# Designing a minibinder against a bacterial Smr domain-containing protein

Target, an Smr domain-containing protein: MKYKLPELDLHGIYHIEVPAKVNKFLEDNQDNLPVLIITGNSNRMITIVKETVKSKGLEMNVKSHYNLGSFVIS

Starting binder: SVFEKFKGIAMASSLREARRGFAKALMALEAIAENEAKSEKDRERLKDLLQELYDAYTDIIKKYGKTMSIEELKKKIMEALEGILEEFEKILQ

Predicted starting complex, target first:
Amino acid sequence: MKYKLPELDLHGIYHIEVPAKVNKFLEDNQDNLPVLIITGNSNRMITIVKETVKSKGLEMNVKSHYNLGSFVIS
Amino acid sequence: SVFEKFKGIAMASSLREARRGFAKALMALEAIAENEAKSEKDRERLKDLLQELYDAYTDIIKKYGKTMSIEELKKKIMEALEGILEEFEKILQ
Repeated sequence: MKYKLPELDLHGIYHIEVPAKVNKFLEDNQDNLPVLIITGNSNRMITIVKETVKSKGLEMNVKSHYNLGSFVIS
Repeated sequence: SVFEKFKGIAMASSLREARRGFAKALMALEAIAENEAKSEKDRERLKDLLQELYDAYTDIIKKYGKTMSIEELKKKIMEALEGILEEFEKILQ
């Protein structure tokens, strides 16, 4: 069986829509933390997600130094 | 030992701290599974154990996270993870 956290993939999502999608994902998974959010390498996307995650009182950490576009939310 | 990665849960004084301790430990064990497994079979088994750790943790949070004190909750979490962590460590030996 493959190990996999619940994940939200934001590739192709307009930046204006991102806060709402992230909020819904985190609310739907509040008892399933930690979870994964995939932003890609866009600094603007990462900033938007980080601010949204912070507004929920959660922490955002890069999953690995080989994958700077994926973040573990706890 | 892999148990040392989970001391952040043992030392936690809040659900938030316990959750962050678990997340950090899980990421550390995932890195160990990827980099230190002696065979592909062992790597696959270690990844299955990571899924079991995640499921055991989230099950405890869903059942008790809103009603149990942090001290009782920490104890429940570590009891649920103990056997899985023992098997994880055995495979690494």

All structures here were computed, and every effect on binding is a judgment drawn from a predicted interface rather than a measurement.

Step 1. R19W/T58S was predicted to bind far more weakly than the starting design. Binder R19, on helix 2, had lain against target L33 and S74 and hydrogen-bonded to the S74 backbone, while T58, on helix 3, had touched target N32. Tryptophan is stiffer than arginine and uncharged, and serine lacks threonine's methyl group. The variant could not be placed reliably, and either mutation might have been responsible.

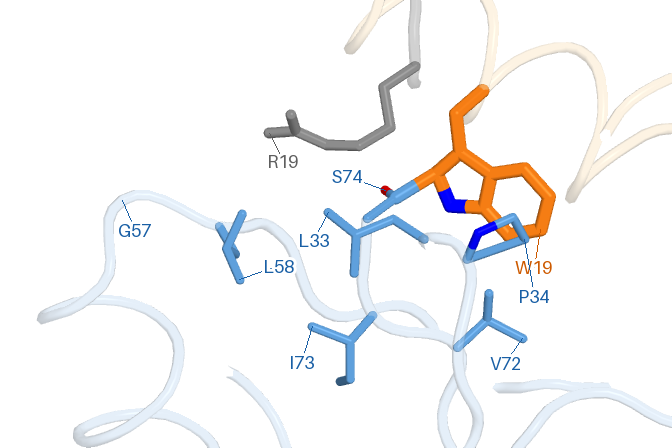
R19W near target L33 and S74, with the old side chain gray, the new one orange and target residues blue. Here and below, any dashes link polar atoms that lie close in one sampled model; the text goes by what most predictions agree on, which may be fewer bonds.

Step 2. K47E/Q51E underperformed the starting design by a wide margin in silico. On binder helix 3, K47 had only grazed target Y3, whereas Q51 had touched target M1 and Y3 and hydrogen-bonded to the K4 backbone. No dependable complex emerged, but two new negative charges may have been costly beside these largely nonpolar surfaces.

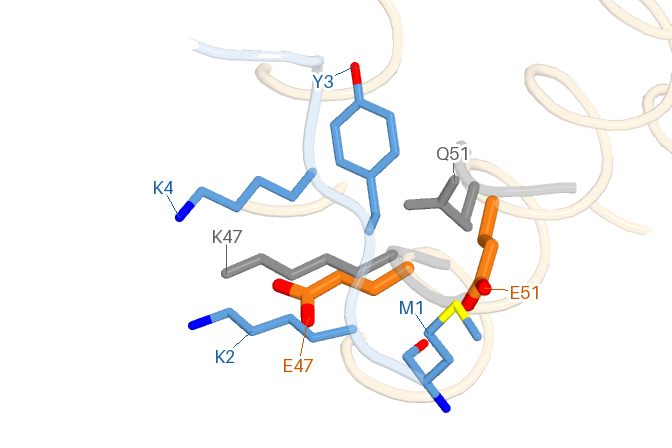
K47E/Q51E beside target M1, K2, Y3 and K4.

Step 3. With K47M/E86K, predicted affinity increased, and this variant became the running best. Where lysine had scarcely reached target Y3, binder M47 settled against it, as suits a flexible, nonpolar side chain beside an aromatic ring. Position 86, on helix 4, made no lasting target contact before or after. M47 was thus the likelier contributor, although it was not tested alone.

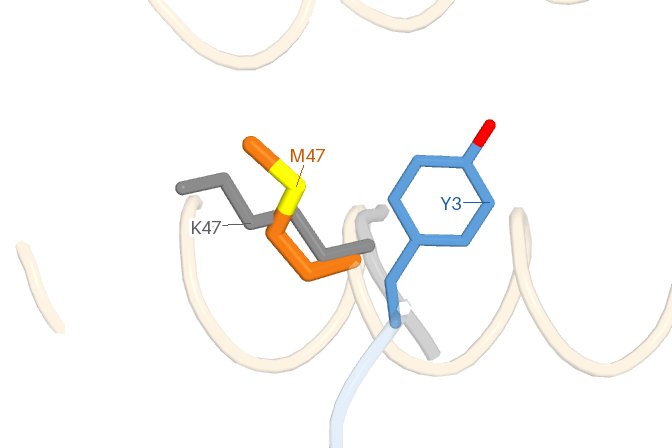
K47M beside target Y3.

Step 4. E30P/L50S was predicted to destabilize the complex greatly relative to the running best. Binder E30, on helix 2, had touched target Y3 and formed a salt bridge with target K63. P30 contacted target M1 and Y3 but lost the bridge, and proline tends to distort helices. S50 still reached Y3, with much less nonpolar surface than leucine. New contacts from binder L26 and M27 to Y3, and from Q51 to target K4, evidently did not compensate.

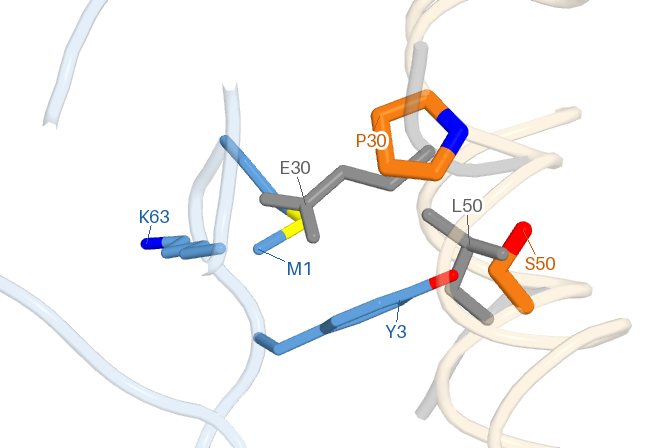
E30P/L50S with target M1, Y3 and K63.

Step 5. Predicted affinity fell sharply with A23R/L50N, and the binder's position became uncertain. Binder A23, on helix 2, had sat against target P34, where a long, charged arginine may not have fitted. Asparagine also put a polar amide where L50 had offered target Y3 a hydrophobic surface.

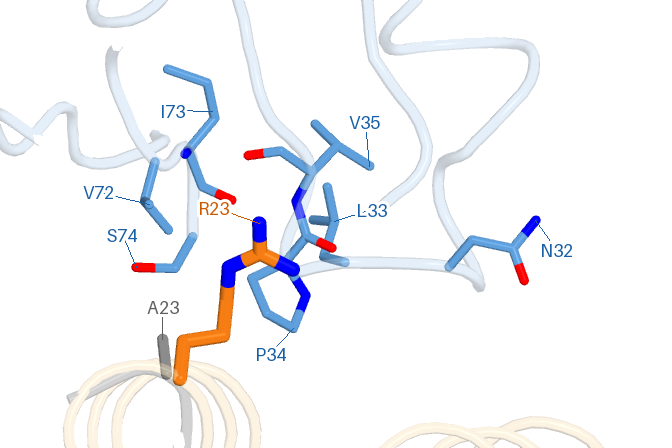
A23R, overlaid on the earlier design's pose, near target L33, P34, V72 and S74.

Step 6. F22Y/E30K was predicted to bind much more weakly than the running best. Binder F22 had rested against target P34, and tyrosine added a hydroxyl to that nonpolar contact. E30K reversed the charge that had paired with target K63. Repulsion between the lysines was a plausible cause, though no reliable arrangement was obtained to check it.

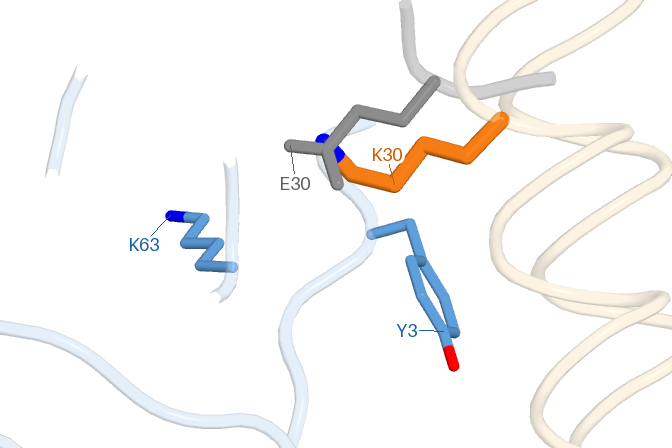
E30K with target Y3 and K63.

Step 7. L50V/K66Y underperformed the running best in silico. Binder V50 kept the contact with target Y3, and Y66, in the loop after helix 3, hydrogen-bonded to target D31, which K66 had only brushed. The contacts alone did not explain the decline. Valine's shorter reach and poorer helix propensity, or the loss of positive charge near D31, may have mattered.

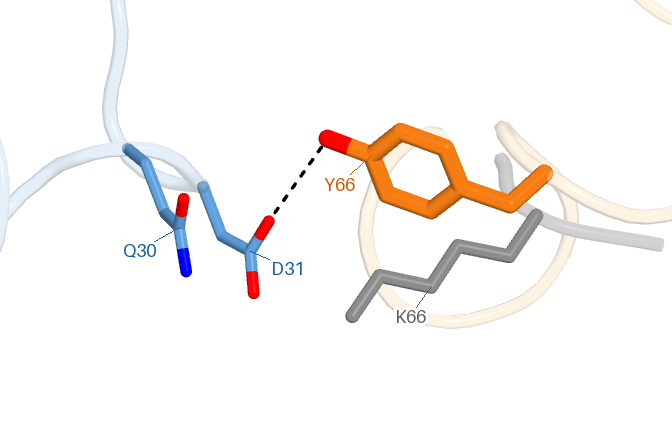
K66Y beside target Q30 and D31.

Step 8. Q51L/Y57G brought a large decrease in predicted affinity. Binder L51 still touched target M1 and Y3, without the hydrogen bond to the K4 backbone, and G57 lost tyrosine's faint contact with target L33. Helix 2 contacts also shifted: binder R19 left target L33 and S74 for Q30 and D31, and binder L26 traded target Y3 for P34. Replacing a large ring with glycine may have loosened helix 3 and disturbed the whole binding face.

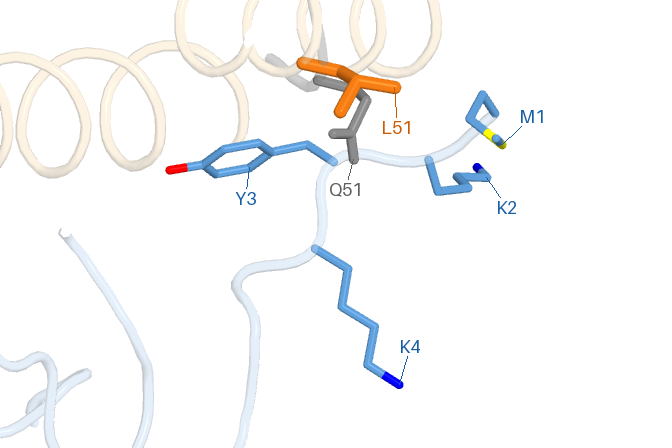
Q51L beside target M1, K2, Y3 and K4.

Step 9. L26M/L50I was predicted to destabilize the complex severely, and no trustworthy binding geometry was found. Both binder leucines had lain against target Y3, one from helix 2 and the other from helix 3. Since the replacements were also hydrophobic, the result suggested that side-chain shape mattered at one or both positions.

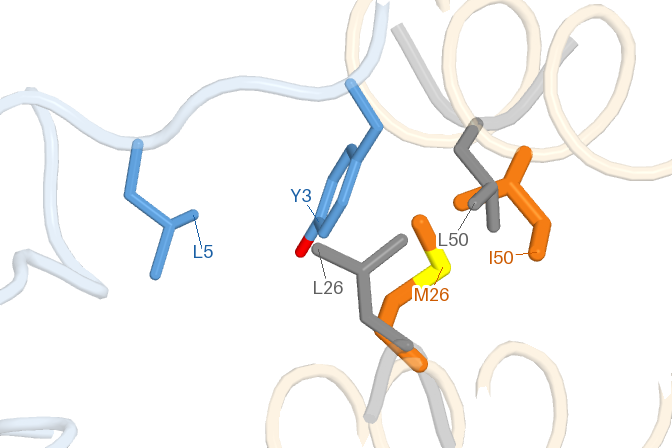
L26M/L50I with target Y3 and L5.

Step 10. Q51M/K66R was predicted to bind more tightly and became the running best. Binder M51 stayed against target Y3 but gave up target M1 and the hydrogen bond to the K4 backbone, so that bond was dispensable here. R66 formed a salt bridge with target D31, while binder R20 lost contact with target S74. Methionine's nonpolar surface and arginine's broad charged group could each have helped.

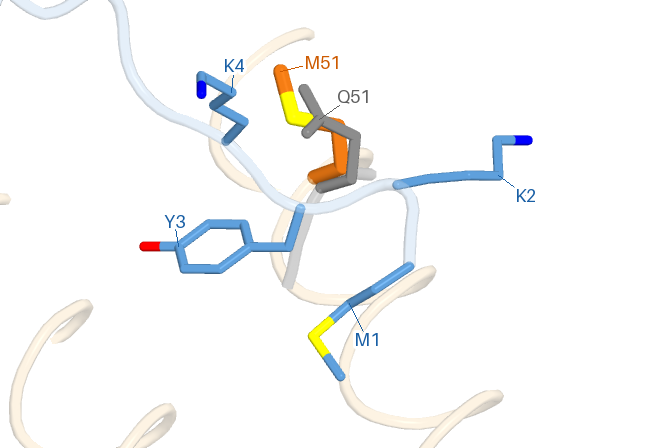
Q51M beside target M1, K2, Y3 and K4.

Step 11. With Y54H/R66K, predicted affinity decreased. Binder H54, on helix 3, preserved tyrosine's contacts with target L5, P6 and P34 and its hydrogen bonds to the N32 and P34 backbone. K66, however, no longer held target D31, and binder R20 lost its packing against target E59. The missing salt bridge offered one explanation, but a cost from histidine could not be excluded.

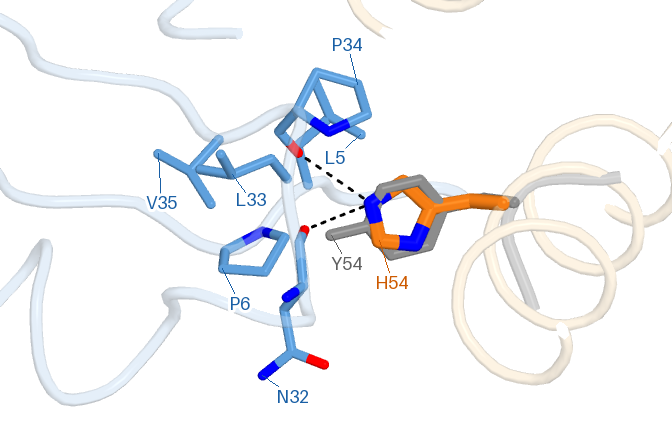
Y54H among target L5, P6, N32 and P34.

Step 12. R16H/A23L fell far short of the running best in silico and yielded no well-defined complex. Binder R16, on helix 2, had made only glancing contact with target G57, while A23 had met target P34 directly. As in step 5, enlarging position 23 accompanied a large loss, hinting at limited room, although neither step isolated that mutation.

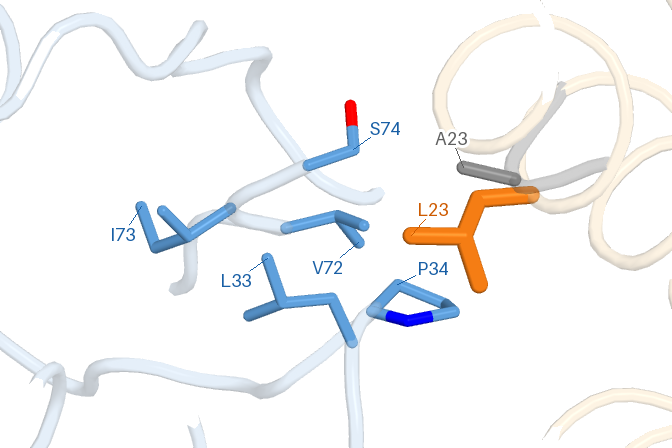
A23L, overlaid on the earlier design's pose, near target L33, P34, V72 and S74.

Step 13. L26F/E30R was predicted to bind far more weakly. Binder F26 touched target L5 as well as Y3, but R30 only skimmed those residues and could not pair with target K63. Binder Y54 gained contacts with target N32 and L33, while R19, R20 and M27 lost their packing against target L33, E59 and V72, respectively. The larger ring, the reversed charge or both may have unseated helix 2.

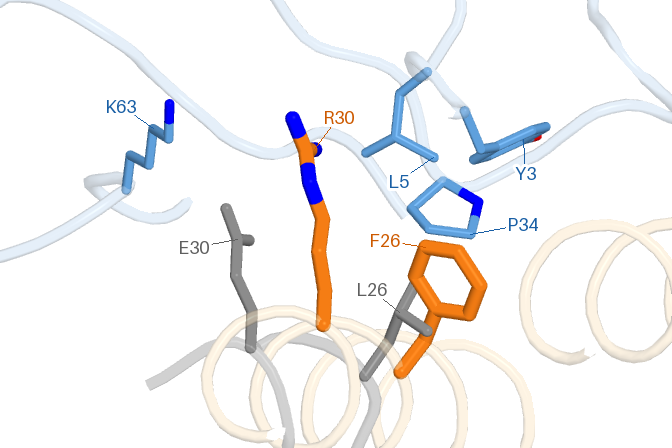
L26F/E30R with target Y3, L5, P34 and K63.

Step 14. Y54K/G65S outperformed the running best in silico and replaced it. Binder K54 gave up target P6 and the hydrogen bond to the P34 backbone, but still lay against L5 and P34 and hydrogen-bonded to both the backbone and side chain of N32. Lysine's nonpolar stem and charged tip plausibly suited this mixed surface. Binder T58 took over from K62 in hydrogen-bonding to N32, R16 formed a salt bridge with target E59, and M27 reached target K63. S65 made no persistent target contact, though it could have acted through the binder's loop.

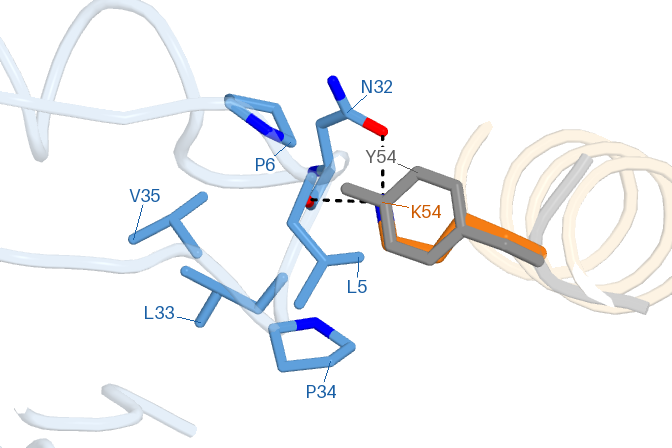
Y54K among target L5, P6, N32 and P34.

Step 15. Predicted affinity dropped steeply with E30T/L50I. Neither new binder residue stayed in contact with target Y3, and target K63 lost both its salt bridge and its contact with binder M27. Threonine and isoleucine branch close to the backbone, which may have suited these helical positions poorly, and threonine lacks glutamate's reach and charge.

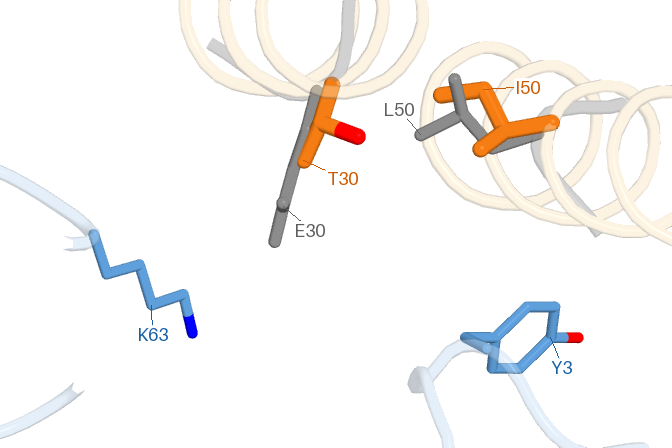
E30T/L50I with target Y3 and K63.

Step 16. T58V/E89Q left predicted affinity about the same, and the running best was kept. Lacking a hydroxyl, binder V58 lost the hydrogen bond to target N32 and only brushed D31, N32 and L33. Position 89 had no stable target contact in either form. Binder I61 and R66 let go of target D31, and R19 of target L33. New hydrogen bonds from binder D48 and K54 to the backbone of target M1 and P34, respectively, may have offset these losses.

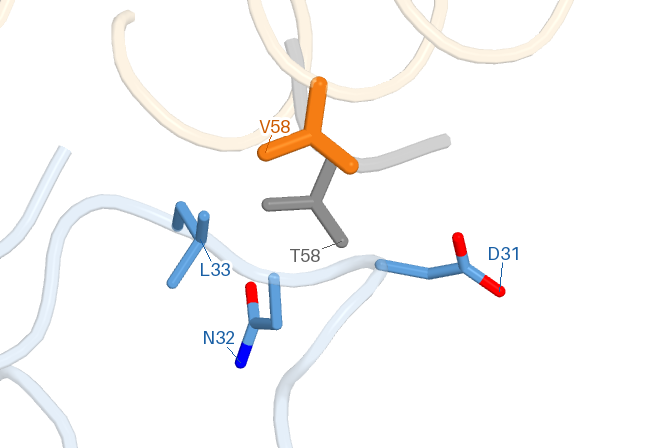
T58V beside target D31, N32 and L33.

The best design overall came from step 14 and carried K47M/Q51M/Y54K/G65S/K66R/E86K. It was predicted to bind far more tightly than the starting design, with a confidently modelled interface.

Final binder: SVFEKFKGIAMASSLREARRGFAKALMALEAIAENEAKSEKDRERLMDLLMELKDAYTDIIKKYSRTMSIEELKKKIMEALEGILKEFEKILQ

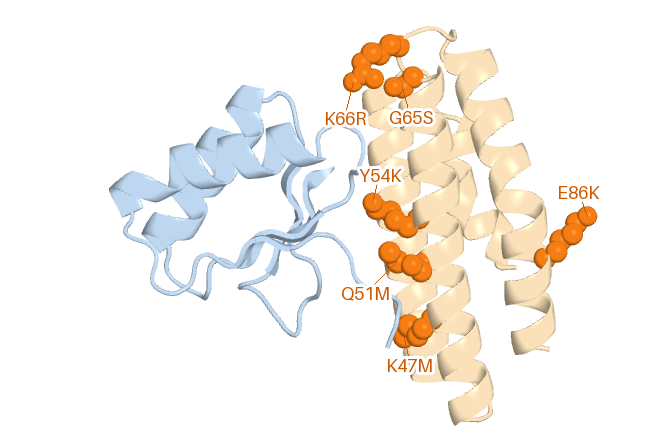
The final complex, with the target pale blue, the binder pale orange and side chains that differ from the start shown as orange spheres.

The predictions favor a binder that surrounds target Y3 with nonpolar side chains: leucines at 26 and 50 and methionines at 47 and 51. Target P34 is met by binder F22 and a small A23, and target V72 by M27. Around these sit polar partners: binder E30 for target K63, R16 and R20 for target E59, R19 along target L33 and S74, K54 for target N32, and R66 for target D31. The R66 salt bridge and the T58 hydrogen bond appear negotiable, since a variant lacking both fared about as well.

The predictions disfavor removing the negative charge at binder position 30, replacing L26 or L50 even with other hydrophobic residues, enlarging A23, putting acidic residues at 47 and 51, and placing proline or glycine within the binding helices. Because every mutation was tested alongside another, these preferences are inferences, best supported at positions 30 and 50, where every replacement tried accompanied weaker predicted binding.